# Refining a minibinder against a nuclear transport factor 2 family protein

The binder covers a surface of strands, helices and loops on its target, a nuclear transport factor 2 family protein from Actinomycetota. The binder's first strand pairs with a target strand, while its third helix lies across the neighboring helices and loops.

Target: MTAEESTTPDLVELTRRSSEAEDIDTALSFYAPDAVWDASPWGMGIFEGHTGIRAFFEDWSGSYDGIEWTAEEILDLGNGVTFAVILQKGRVARSSSSARLRYAAVAVWRDGLITRNTTYTDINKARAAAERLAEERG

Starting binder: GLEFEIEFGGEVISINSLSALEQVLEKFKDDPAAAPFIRLYKKIKEEGVINASDLIKLIIEAVRLVEKNQ

This is the structural model for those sequences.
Amino acid sequence: MTAEESTTPDLVELTRRSSEAEDIDTALSFYAPDAVWDASPWGMGIFEGHTGIRAFFEDWSGSYDGIEWTAEEILDLGNGVTFAVILQKGRVARSSSSARLRYAAVAVWRDGLITRNTTYTDINKARAAAERLAEERG
Amino acid sequence: GLEFEIEFGGEVISINSLSALEQVLEKFKDDPAAAPFIRLYKKIKEEGVINASDLIKLIIEAVRLVEKNQ
Repeated sequence: MTAEESTTPDLVELTRRSSEAEDIDTALSFYAPDAVWDASPWGMGIFEGHTGIRAFFEDWSGSYDGIEWTAEEILDLGNGVTFAVILQKGRVARSSSSARLRYAAVAVWRDGLITRNTTYTDINKARAAAERLAEERG
Repeated sequence: GLEFEIEFGGEVISINSLSALEQVLEKFKDDPAAAPFIRLYKKIKEEGVINASDLIKLIIEAVRLVEKNQ
């Protein structure tokens, strides 16, 4: 056992907790105050800080009467980089229909907080991007 | 790709095309309940760039509209 083992954050567990949080205040507690949520791979913009991320979440969630997120795959790629595949399920608001959305997230962590989270529709592209980012940071 | 699915009437329907959504538009163009669907459809057409989030929202509005009219 090394002296640093007990002080190193468990990024897999932190990724699970942040990804599966079902209330925005809990989710935001995993984000640095100046964190960036980059949704440009979705054809959307970049959302800055807790204010920007909250606004994005509230707009997104308004289509549903409840959303569940399940982290189906989580990788700690080293150098503060994580990759996750996330399944979102929700009952469509004012509908008997349910919707499923599977996407990927690549996050950069510092001191146990997310400084950047980038969301992708293409899981294979996300995995490659996460691997390259981790390599570049090492 | 986008991996988006809707479960409707026990069937799973995957995302595919704007052409199916154009049929919804034509069928319901005079129905006041279609206003949210029409607004999003026009936004997507005017922007000329398919935003995954807007496409998903548009499909959801189409499903609501179809369900409302049985």

All structures and outcomes here are computed predictions, not measurements. Each trial makes one change to the parent sequence, the best design so far, and only improvements are carried forward.

## Trial 1: I6V

Binder I6, in the first strand, only grazes target S97, S98 and A99. With valine, predicted affinity is about the same. V6 keeps those light contacts, so the missing methyl group probably contributed little.

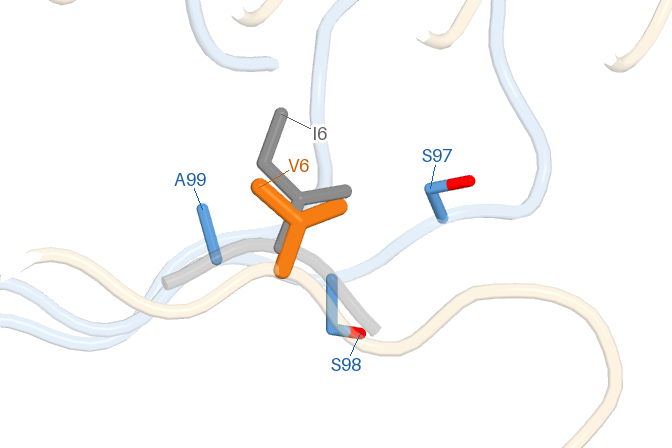
I6V beside target S97, S98 and A99, with the old side chain gray, the new one orange and target residues blue. Dashes in these pictures mark polar contacts in a single prediction; the text goes by what most predictions agree on, which may be fewer bonds.

## Trial 2: A52G

In the third helix, binder A52 rests against target W42 and shares a backbone hydrogen bond with it. The glycine variant is a far poorer predicted binder, with no reliable placement on the target. Glycine removes a nonpolar contact and may also loosen the helix.

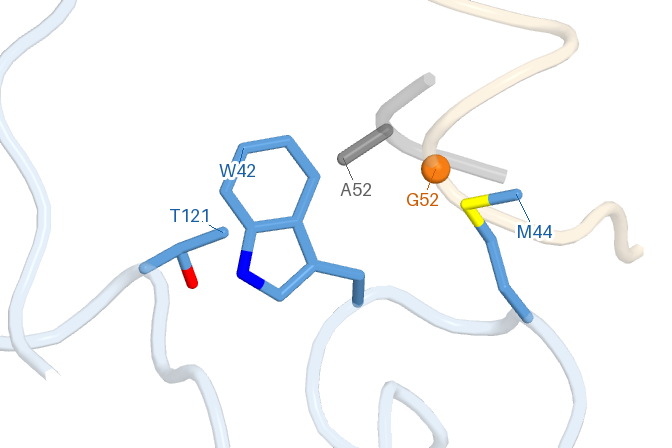
A52G laid onto the earlier design's pose, near target W42, M44 and T121.

## Trial 3: I60V

Further along that helix, binder I60 leans on target V92. Shortening it to valine is predicted to weaken binding greatly. The binder's position becomes uncertain, perhaps because valine cannot reach far enough to maintain this hydrophobic contact.

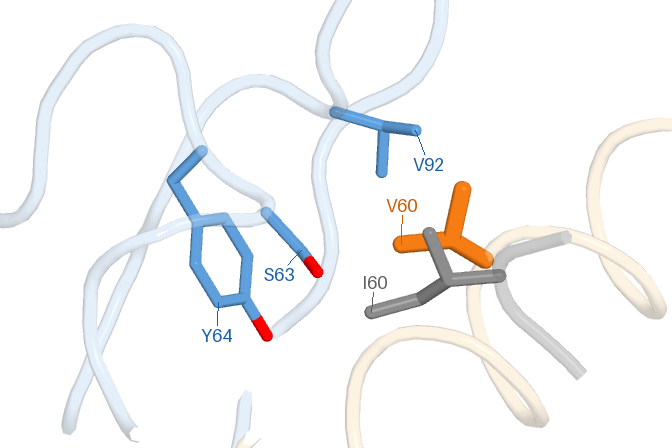
I60V near target S63, Y64 and V92.

## Trial 4: I60F

The same isoleucine, touching target V92, now becomes phenylalanine. Predicted affinity increases, and this variant becomes the parent sequence. F60 reaches target S63, Y64 and A99 as well as V92, suggesting that the ring fills space isoleucine left empty. Binder S53 also gains a hydrogen bond to target D59.

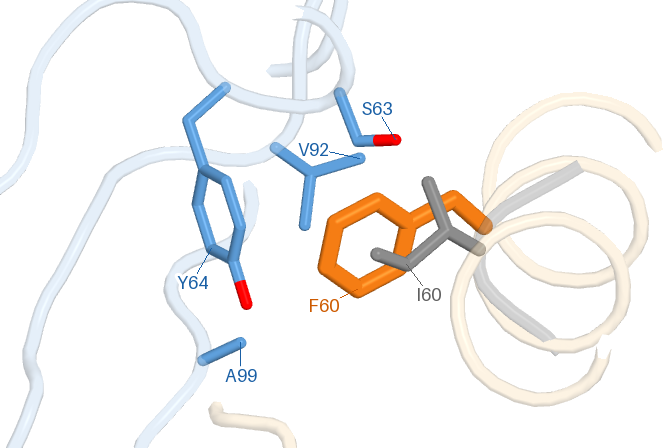
I60F among target S63, Y64, V92 and A99.

## Trial 5: F4W

Binder F4, in the first strand, lies against target A99 and L101. The tryptophan variant is expected to be a weaker binder. W4 keeps L101 but trades A99 for target W60, and binder A52 loses its hold on target W42. The larger ring seems to shift the neighboring interface.

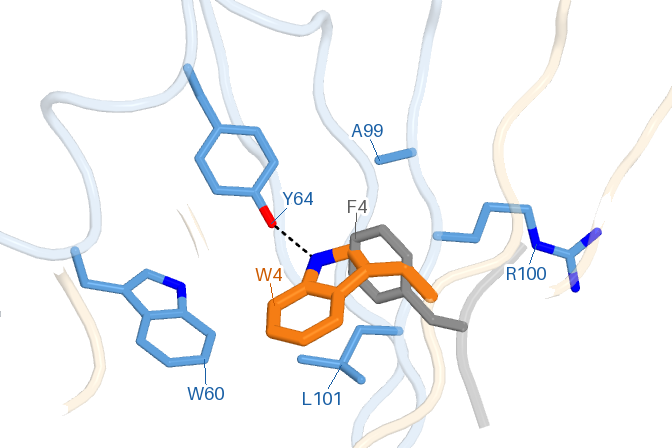
F4W with target W60, Y64, A99, R100 and L101.

## Trial 6: F60Y

Tyrosine adds a hydroxyl to binder F60, which sits among target S63, Y64, V92 and A99. Predicted affinity decreases sharply, and no dependable binding arrangement emerges. The hydroxyl may be too bulky here, or costly to bury without a hydrogen-bond partner.

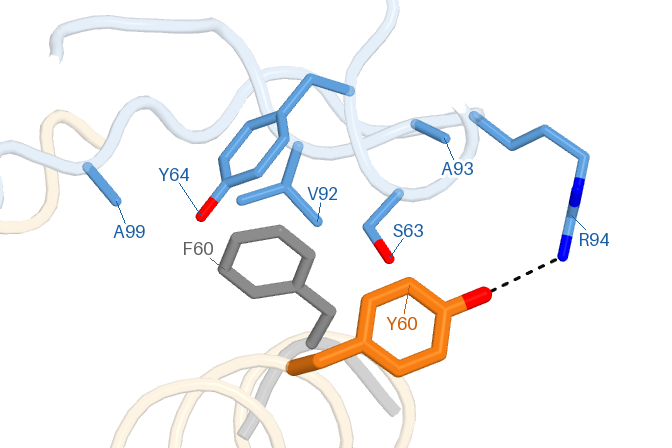
F60Y with target S63, Y64, V92, A93, R94 and A99.

## Trial 7: E67H

Near the end of the third helix, binder E67 hydrogen-bonds to target loop residues S95, S96 and S97. Histidine makes this a much poorer predicted binder, whose position is unresolved. Its ring probably cannot reproduce the way a carboxylate accepts hydrogen bonds from clustered serines.

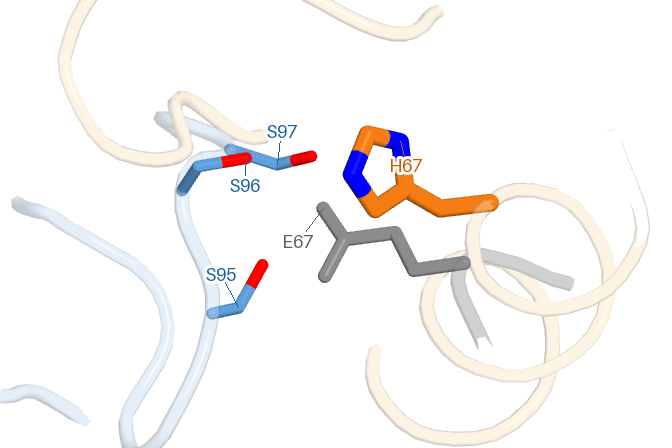
E67H laid onto the earlier design's pose, beside target S95, S96 and S97.

## Trial 8: E7R

Binder E7 pairs with target S98 through a backbone hydrogen bond. Arginine is predicted to weaken binding. The pairing survives, but R7 brings positive charge close to target R100, making repulsion a likely cause. Binder A52 also loses its contacts with target W42.

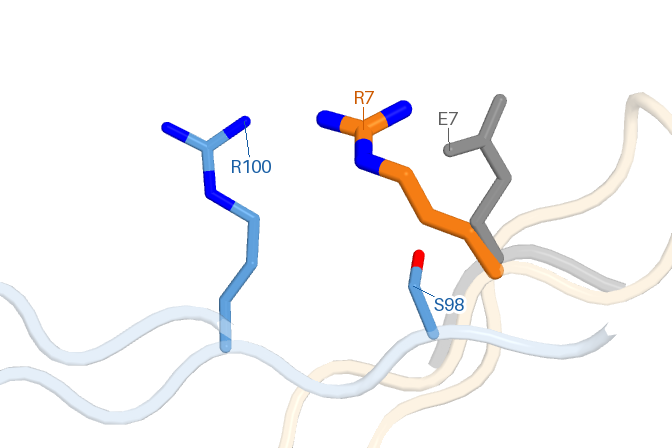
E7R beside target S98 and R100.

## Trial 9: A52G

This change is now tested with binder F60 present, and with A52 touching target W42 and W60. Predicted affinity decreases. G52 loses both contacts, and its backbone hydrogen bond moves from target W42 to G43. A side chain here apparently helps seat the helix against the tryptophans.

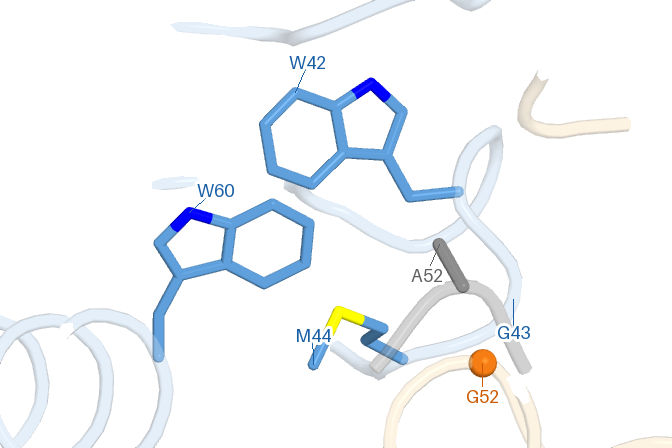
A52G near target W42, G43, M44 and W60.

## Trial 10: F8L

Binder F8, in the first strand, merely brushes target S97. Leucine leaves predicted affinity essentially unchanged, so F8 stays. L8 is just as peripheral, suggesting that the aromatic ring adds little to this interface.

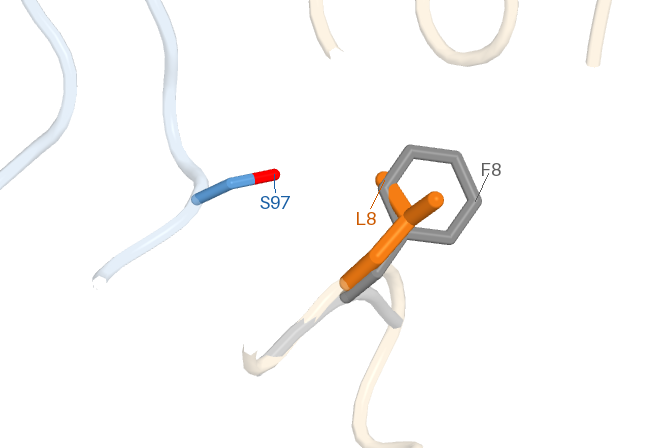
F8L beside target S97.

## Trial 11: V63H

Binder V63, in the third helix, has only faint contact with target S95 and S97. The histidine variant is expected to be a far weaker binder. It has no trustworthy placement, and valine's sparse contacts do not explain so large a loss.

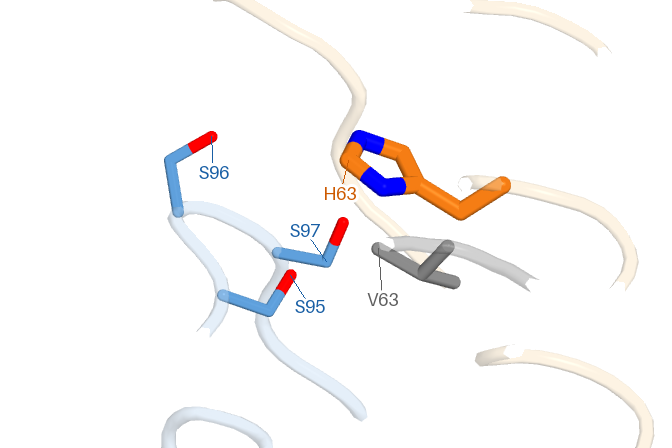
V63H near target S95, S96 and S97.

## Trial 12: S53L

In the third helix, binder S53 touches target M44 and W60 and hydrogen-bonds to D59. The leucine variant is a better predicted binder and becomes the parent sequence. L53 gives up the hydrogen bond but nestles against all three residues. Fuller nonpolar contact with methionine and tryptophan probably outweighs that loss.

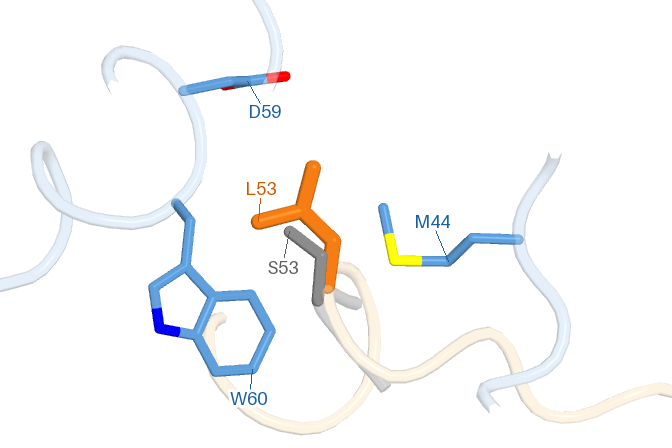
S53L against target M44, D59 and W60.

## Trial 13: A52V

Binder A52 now touches target W42, M44 and W60, with its backbone bonded to W42. Valine is predicted to strengthen binding and joins F60 and L53 in the parent sequence. V52 loses M44 but keeps the bond and both tryptophans, which its branched side chain may fit more snugly. Elsewhere, binder G1 and E3 gain backbone hydrogen bonds to target D122 and R102, respectively.

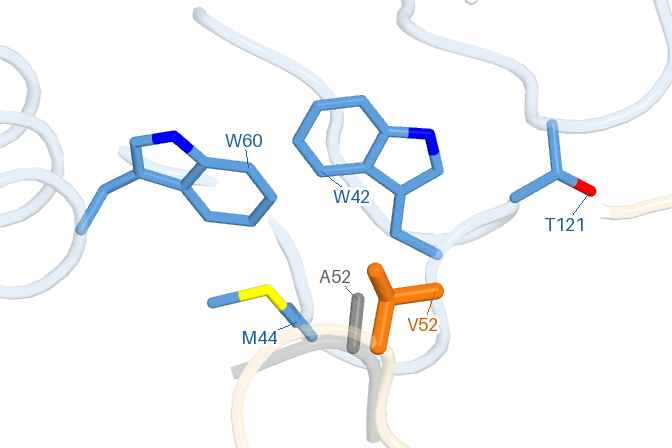
A52V with target W42, M44, W60 and T121.

## Trial 14: F4L

Leucine replaces binder F4, whose ring spans target A99 and L101. Predicted affinity decreases. L4 retains only L101, and binder L2 loses contact with target T121. Taken with the tryptophan result, this suggests that phenylalanine has a shape well suited to the space.

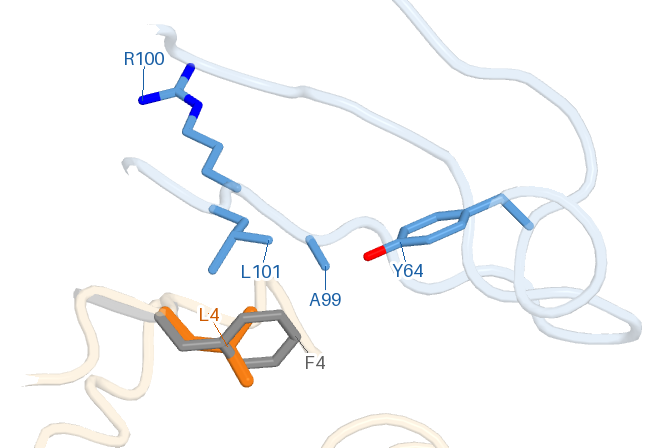
F4L with target Y64, A99, R100 and L101.

## Trial 15: R64E

Binder R64, in the third helix, hydrogen-bonds to the backbone of target A93 and lies against target R94 despite their like charges. Glutamate is predicted to weaken binding severely. E64 forms a salt bridge with R94, but the A93 bond disappears and binder E67 loses part of its grip on target S95 and S96. Those loop contacts appear to matter more than matching opposite charges.

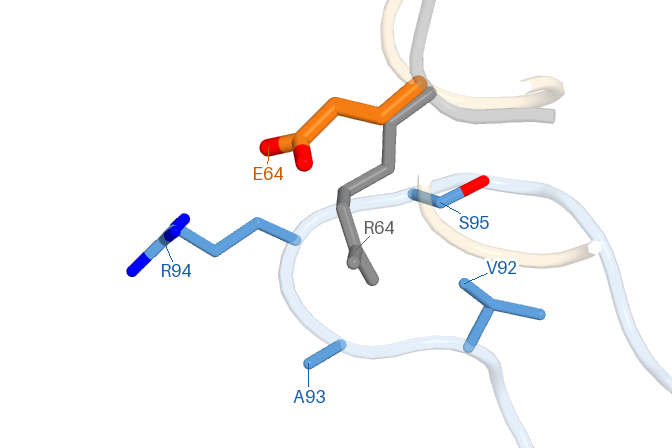
R64E beside target V92, A93, R94 and S95.

## Trial 16: E67R

Binder E67, hydrogen-bonded to target S95, S96 and S97, becomes arginine. The result is expected to be a much weaker binder. R67 only skims S97, and the serine hydrogen bonds are gone. As with histidine, the likely problem is losing a carboxylate that accepts these bonds.

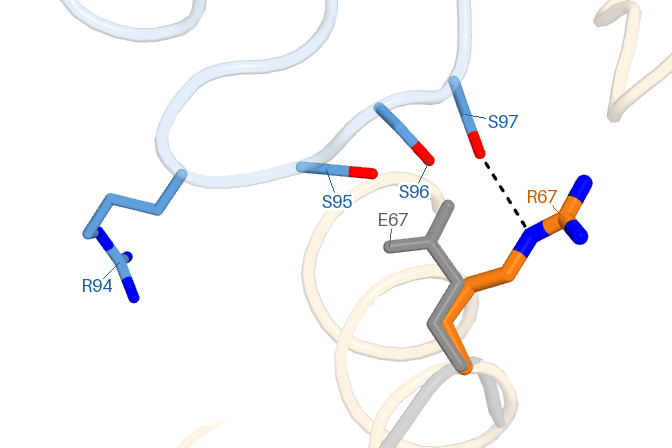
E67R near target R94, S95, S96 and S97.

## Trial 17: L53R

Binder L53 sits against target M44, D59 and W60. With arginine, the design is a poorer predicted binder. R53 keeps those contacts, adds a salt bridge to D59, and hydrogen-bonds to the D59 backbone and target S63. However, binder K57 loses its own salt bridge to D59. Arginine may simply displace lysine while bringing charge into a partly nonpolar patch.

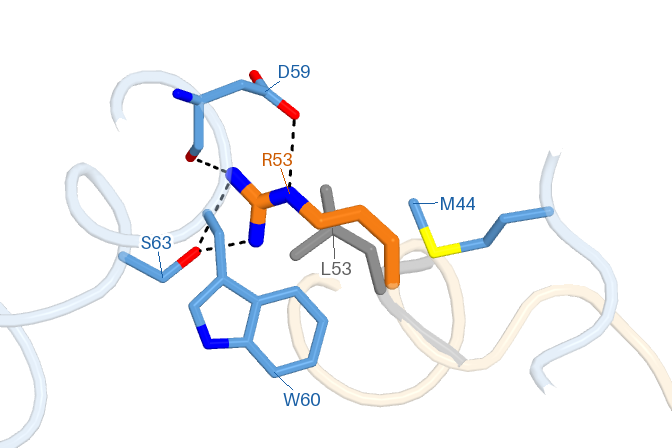
L53R with target M44, D59, W60 and S63.

## Trial 18: K57F

Binder K57, in the third helix, forms a salt bridge with target D59. On changing it to phenylalanine, predicted affinity decreases steeply. F57 makes no lasting contact with the target, so the charge pair is probably lost with nothing to compensate.

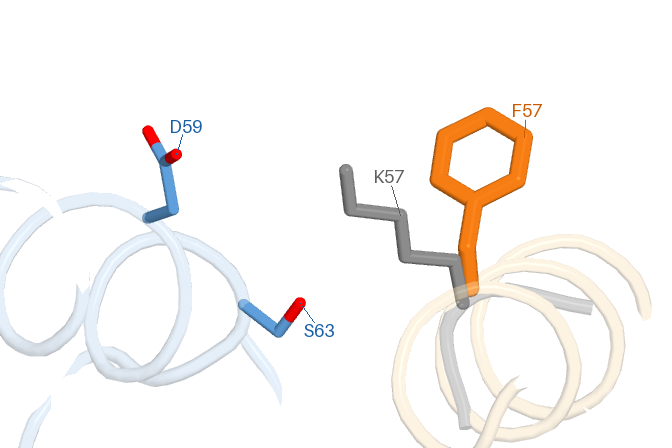
K57F near target D59 and S63.

## What this target wants from a binder

The best design comes from trial 13 and combines A52V, S53L and I60F. It is a far better predicted binder than the starting design, with a confidently modelled interface.

Final binder: GLEFEIEFGGEVISINSLSALEQVLEKFKDDPAAAPFIRLYKKIKEEGVINVLDLIKLIFEAVRLVEKNQ

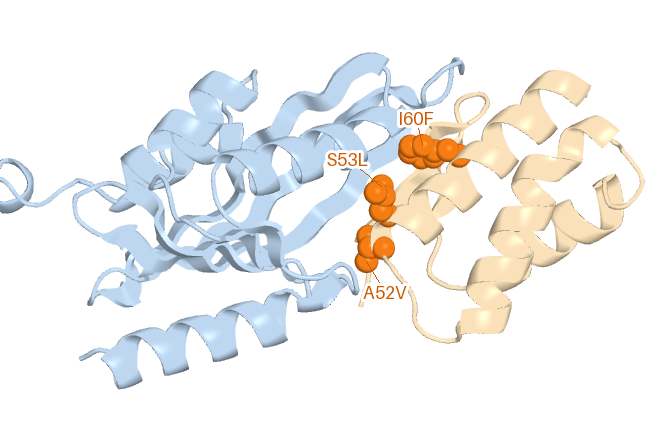
The final complex, with the target pale blue, the binder pale orange and side chains that differ from the start as orange spheres.

The predictions favor a well-fitted hydrophobic center. On the binder, that means valine at 52 against target W42 and W60, leucine at 53 against target M44 and W60, and phenylalanine at both 4 and 60, the first against target A99 and L101 and the second reaching target Y64 and V92.

Around this center, the best design pairs the backbones of binder E3, E5 and E7 with target R102, R100 and S98. The predictions also favor binder K57 for target D59, binder R64 for the backbone of target A93, and binder E67 for the serine loop.

Binder positions 6 and 8 tolerate the smaller hydrophobic residues tried. The predictions disfavor glycine at 52, valine or tyrosine at 60, leucine or tryptophan at 4, histidine at 63 or 67, and arginine at 7, 53 or 67. They also caution against giving up an existing polar contact for a new salt bridge.